Mutations in a minibinder against a MarR-type protein

The target was an HTH marR-type domain-containing protein from Cellvibrionales, possibly a single domain of a longer chain. Its site was a largely helical surface mixing hydrophobic and charged side chains, faced by a 63-residue, three-helix binder. All structures and effects on binding described here were computed, not measured.

Target sequence: MNKPVAEESGSAQSLMGIPTAVDLLPYLMNRLTSKINRMWLLELRPHGLTIPRWQVLSILKVMDGCRIGELAEMAGSEQAVLSRVVDQMQRDGLIERRPAAEDSRATEVWITPSGDSLYQQLLPQAARHVDRLVRAFDDGEASQMAQSLEKMLDDIAGQ

Starting binder: MSLFSLFFSYLYSGDEAEVLRFFKKFLSKHSGHSPKSKKRFKKALKRMSELFKEYKKLRKKKR

Backbone model:
């Protein structure tokens, strides 16, 4: 009963032995994630950004001077993949590499003034993007949804 | 689980204390305990608080 429900949602189909919304949860979450990412990419693309590049900028705004391993862990990405993203961003002048003071073999990644300016330029769009995702809900509903998703993530991580 | 998703999820909650508490927990799992790591930790918390306030202004201005 894992049939996709592309044109229907929230129906009373469970009363008739048809798959419920709960049965379709993995499909719905995948479709939602794909749509969210596509919407955000359309905002990023005119600025020469991809979602991984935006993630790197966002992390460095909070934790400048990250090692590549730290960035990969925070972004939920493989280190080799993130290293290529960092290379591209360095070529574009958005970040720079510096040797770590305590271990010159280690490389730190720092946001540049150009990277910072681009992040600041897009911050209002990032805020509006979040607001669009939850506009149909009041603040209590949106908060509860976030908590439910976190609970799901924590439970899955513990398995 | 990416830090991007966690940051934006908690930033949306509207509770700065909750955001900072979660961020402290995350950093303690992923940072060392050296004086330099503690300085980075404090700086990251300050930057997160500043971003939270800026984000709240942008949302309030548009609502």

The first candidate combined binder mutations L3K, L27V, R47Y and Y55R, and predicted binding was weaker. L27, R47 and Y55 had rested against target M63, V62 and A127, respectively. The candidate could not be placed reliably, leaving the cause unknown.

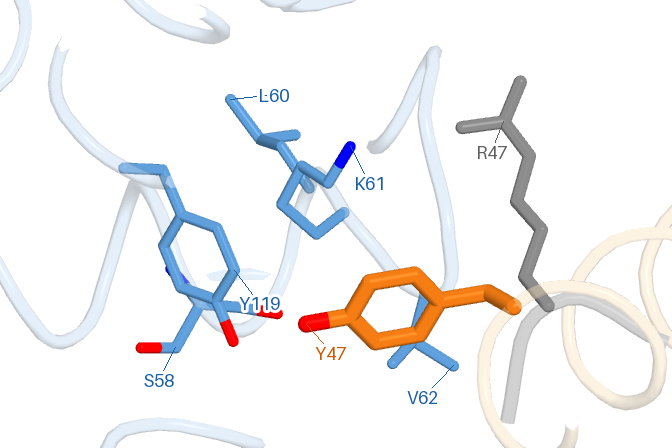
R47Y overlaid on the earlier pose near target K61 and V62, with the old side chain gray, the new one orange and target residues blue. These views use one predicted model apiece and draw its polar contacts as dashes; the text follows the consensus of the predictions, so the two can differ.

S9F with S31L was computed to be strongly favorable. Where S9 had only grazed target A146, phenylalanine lay against V134, M145, A146 and L149. L31 reached target M63, E70 and M74, where serine had no stable partner. Covering these mostly hydrophobic patches probably explained the joint gain, and both mutations were kept.

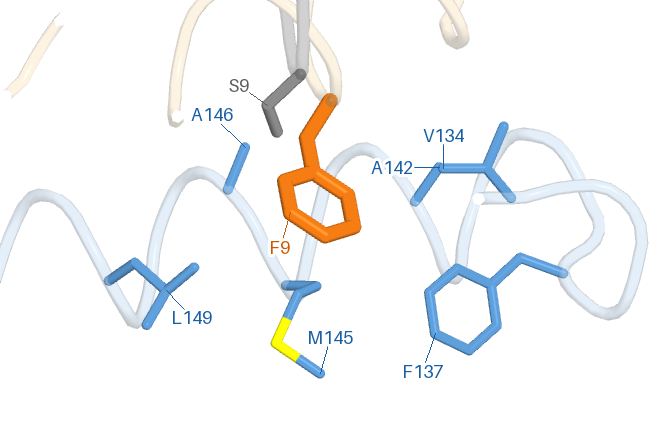
S9F beside target V134, M145, A146 and L149, with the old binder overlaid on the new pose.

F22W and R47Y together made predicted binding much weaker. F22 had touched target E150 and R47 target V62, but the candidate's placement was too uncertain to reveal what replaced those contacts.

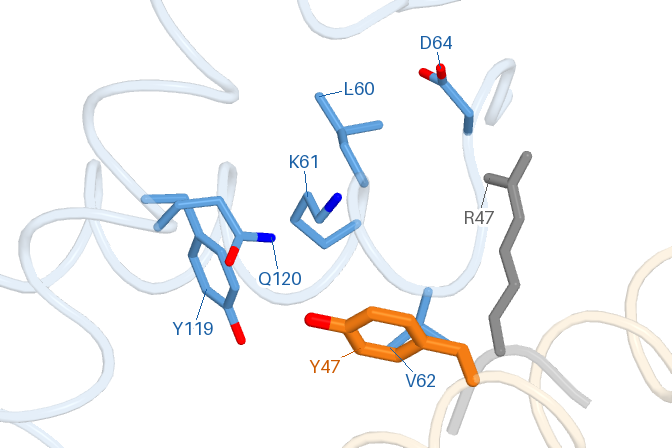
R47Y near target K61, V62 and D64.

The combination F9V, F23T, L27R and Y55I was predicted to be deleterious. V9 retained only target A146, I55 kept L123 but lost A126 and A127, and neither T23 nor R27 found a stable partner. The pose shifted, and reduced hydrophobic coverage was a plausible cause.

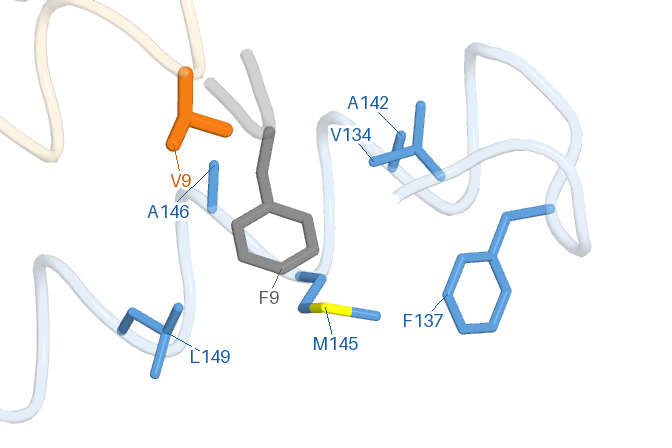
F9V near target V134, A146 and L149.

L11Y, Y12E, R21H and F26Y were expected to hurt considerably. Y12 had lain against target V134 and A142, whereas glutamate brought a negative charge near D131, and H21 lost arginine's salt bridge to target E150. These changes apparently outweighed a new hydrogen bond from Y26 to the target M74 backbone. Position 11 remained unengaged.

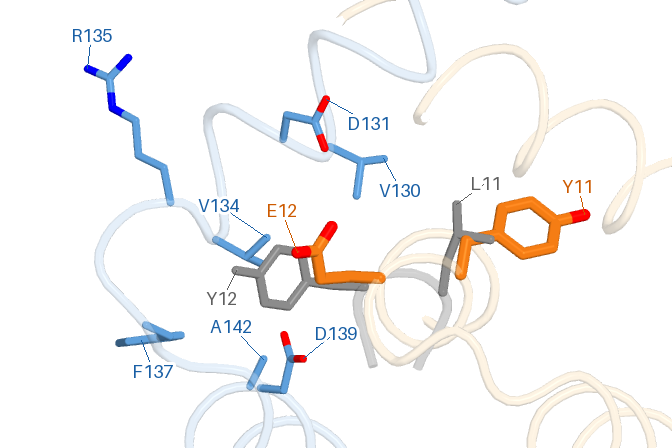
Y12E and L11Y near target D131, V134 and A142.

With L6G, F26Y, H30V and R63K, predicted binding was essentially unchanged. Glycine gave up leucine's contacts with target A146, L149 and E150. Y26 added hydrogen bonds to the target backbone at E73 and M74, while V30 traded a hydrogen bond to E73 for contact with E70 and M74. K63 had no partner. Gains and losses may have cancelled, and none of the mutations was retained.

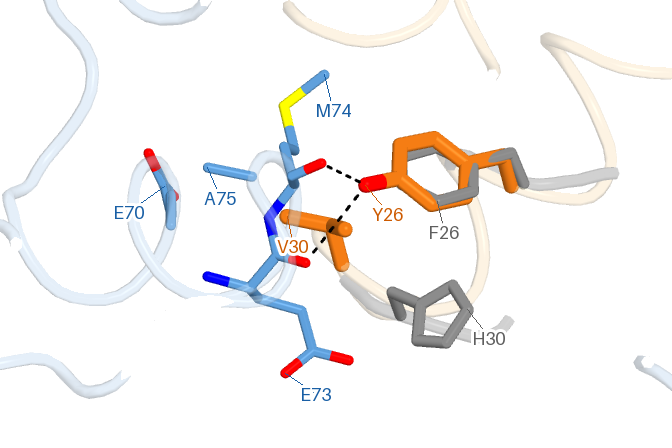
H30V and F26Y beside target E70, E73 and M74.

S5P, F8H, L27F and L58I gave much stronger predicted binding. F8 had touched target V130; histidine instead lay against W54 and hydrogen-bonded to S58 and Y119. F27 covered target V62, M63 and M74, more than leucine had reached, and I58 exchanged target P124 for A127. P5, like serine, made no lasting contact, although binder M1 now met target L153 and A157. The individual contributions were unresolved, and all four mutations were carried forward.

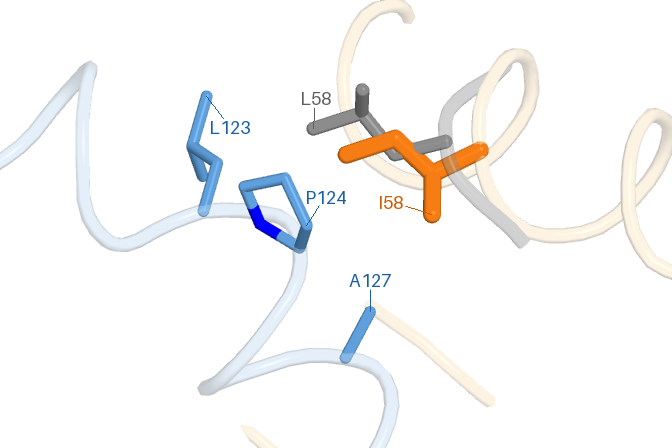
L58I beside target L123, P124 and A127.

H30V alone was computed to be favorable and joined the best design so far. Histidine, no longer hydrogen-bonded to target E73, had touched E73 and M74. Valine kept both and added M63 and E70, suggesting that a compact nonpolar group fitted well between the methionines and the glutamate side-chain stems.

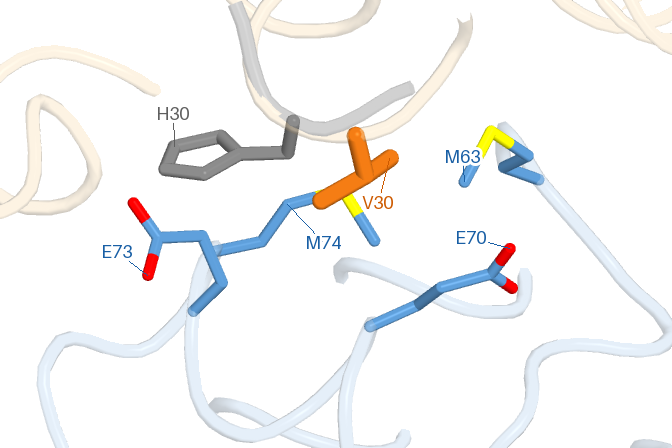
H30V among target M63, E70, E73 and M74.

A44G weakened predicted binding. The alanine methyl had sat against target M63, which glycine scarcely reached. Losing this contact, and perhaps some helix stability, could account for the effect.

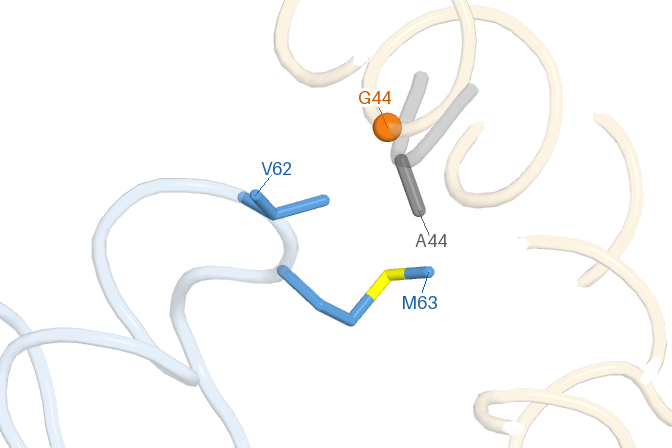
A44G opposite target V62 and M63.

I58E was predicted to be neutral and was not adopted. Glutamate kept target A127 and exchanged L123 for P124, so its methylene groups may have substituted adequately for isoleucine.

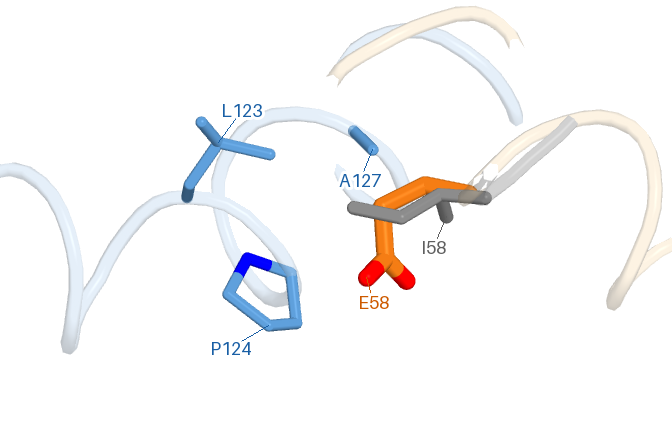
I58E near target L123, P124 and A127.

For M1Y, F7A, K36Y and R47A, predicted binding was far weaker. Y1 left target L153, I156 and A157, and A7 lost phenylalanine's hold on target S58, I59 and V62. K36 forfeited salt bridges to target E102 and E108, and R47 its salt bridge to D64 and hydrogen bonds to the L60 and K61 backbone. The binder adopted a different pose, so no single loss could be blamed.

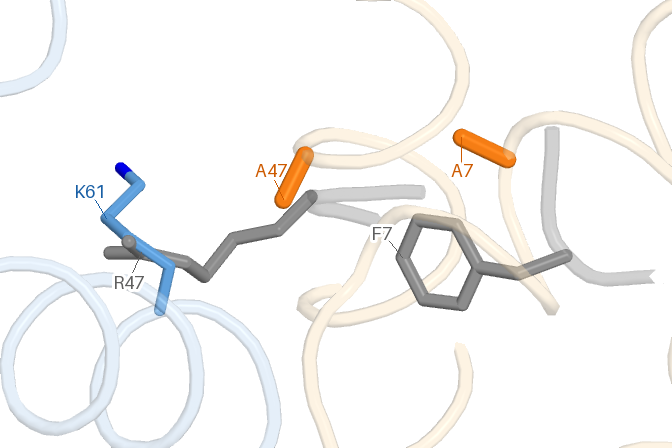
R47A and F7A, with target K61 drawn and the old binder overlaid on the new pose.

F4Y made no appreciable difference to predicted binding and was not kept. Either ring lay against target Q55, S58 and I59, and the hydroxyl gained no hydrogen bond.

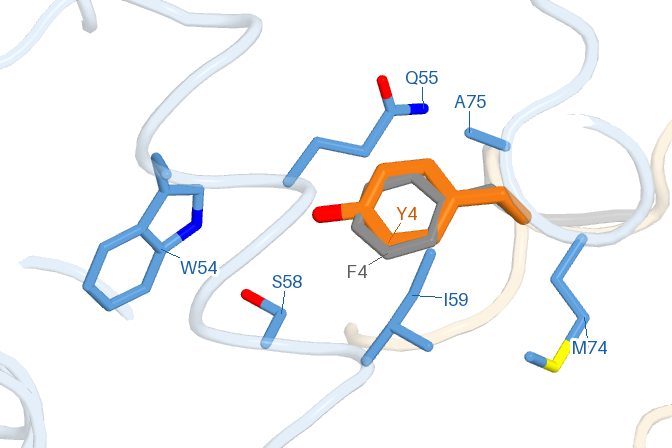
F4Y beside target Q55, S58 and I59.

F7I, Y12E, M48L and Y55F were computed to be highly unfavorable. I7 lost the contacts of F7, and E12 replaced a hydrogen bond to target D131 with likely repulsion from D131 and D139. F55 stayed against target A126 and A127 but could not hydrogen-bond to Y119. L48 preserved contact with target V62, making it the least obvious contributor.

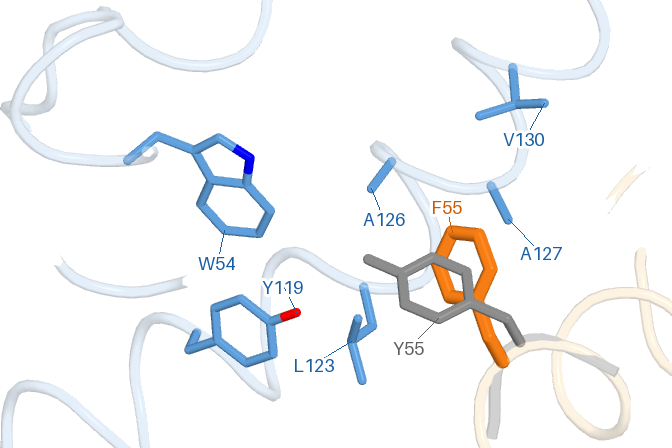
Y55F near target Y119, A126 and A127.

Predicted binding was also much weaker with Y10R, Y12F, S13Y and F22K. R10 converted a hydrogen bond with target E150 into a salt bridge but lost A146. F12 lost target A127 and the hydrogen bond to D131, a bond now supplied by Y13, which also covered V130 and V134. Position 22 remained marginal. These exchanges did not clearly explain so large an effect.

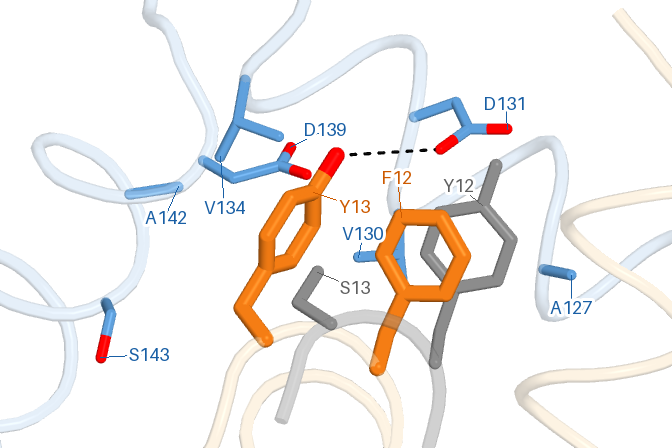
S13Y and Y12F near target V130, D131 and V134.

Y12A by itself was predicted to be severely deleterious. Tyrosine had spanned target A127, V130 and D131 and hydrogen-bonded to the aspartate, whereas alanine touched only V134. Binder M1 and F7 also lost contacts, suggesting that the tyrosine helped seat the first helix.

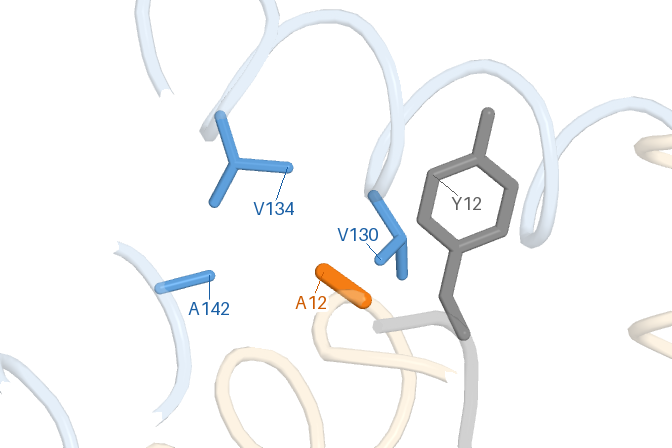
Y12A near target V130, V134 and A142, with the old binder overlaid on the new pose.

H8N was expected to hurt substantially. Asparagine merely brushed target V130, losing histidine's contact with W54 and its hydrogen bonds to S58 and Y119. Polarity alone seemed insufficient without the ring's reach and shape.

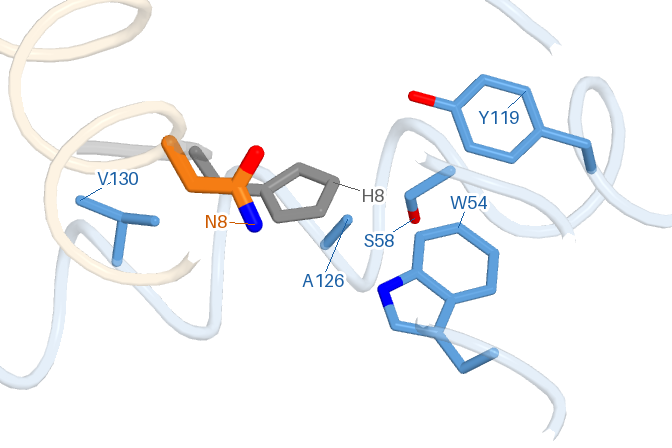
H8N near target W54, S58 and Y119.

K43M with I58T was computed to be markedly unfavorable. Neither residue at position 43 engaged the target, and threonine exchanged target L123 and A127 for P124. Since glutamate had been tolerated at position 58, polarity was an unlikely explanation; the shorter reach or K43M might have mattered.

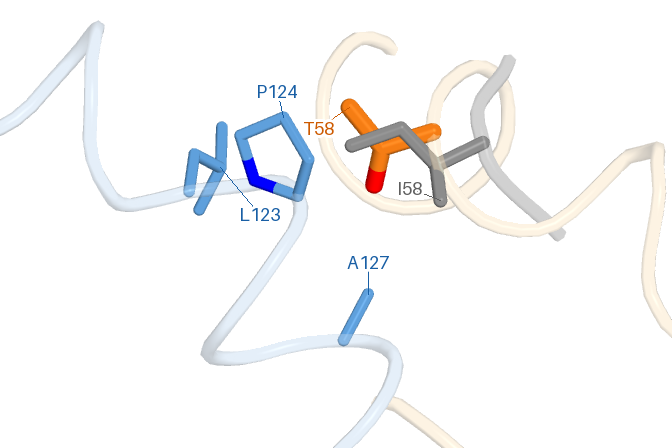
I58T near target L123, P124 and A127.

F7L, L51I, Y55D and R63K greatly weakened predicted binding. L7 failed to retain target S58, I59 and V62, and I51 drew back from target K61 and Y119. D55 lost tyrosine's hydrogen bond to target Y119 and most of its contact with L123, A126 and A127. Position 63 stayed unengaged, so poorer packing at the other sites was the likely cause.

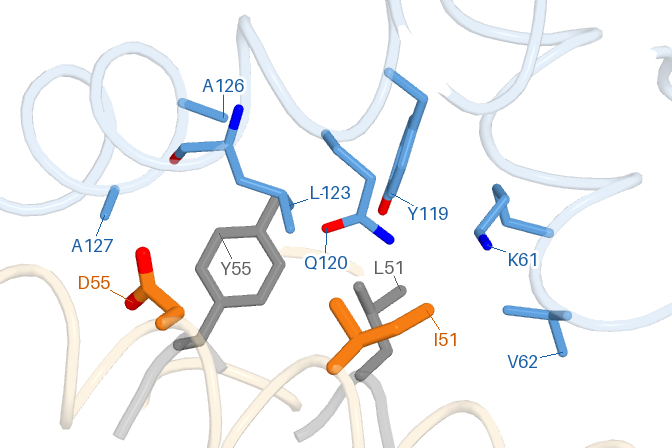
L51I and Y55D near target K61, Y119 and A127.

The best design overall carried S5P, F8H, S9F, L27F, H30V, S31L and L58I. Its interface was modelled confidently, and its predicted binding was far stronger than the starting binder's.

Final binder: MSLFPLFHFYLYSGDEAEVLRFFKKFFSKVLGHSPKSKKRFKKALKRMSELFKEYKKIRKKKR

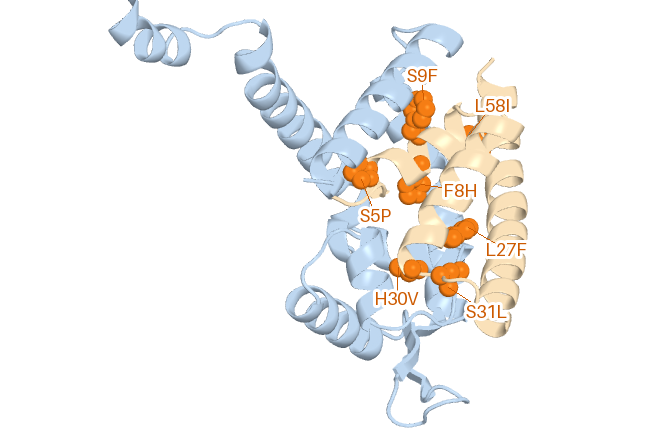
The final complex, with the target pale blue, the binder pale orange and side chains differing from the start as orange spheres.

The predictions favored rings able to hydrogen-bond on the binder's first helix: histidine at position 8 for target W54, S58 and Y119, and tyrosine at 12 for target V130 and D131. Around target V62, M63 and M74, they favored nonpolar groups, with V30 and A44 supported by single mutations, and F27 and L31 by combinations.

Combined mutations also pointed, less directly, to binder F7 against target I59 and V62, F9 against V134 and A146, and Y55 against Y119 and A127. Binder R21, K36 and R47 supplied salt bridges to acidic target residues, though none was tested alone. Position 4 accepted phenylalanine or tyrosine, and position 58 isoleucine or glutamate. The predictions argued against shortening the side chains at 8, 12 and 44 and, more tentatively, against replacing the rings at 7, 9 and 55 or placing a negative charge near target D131.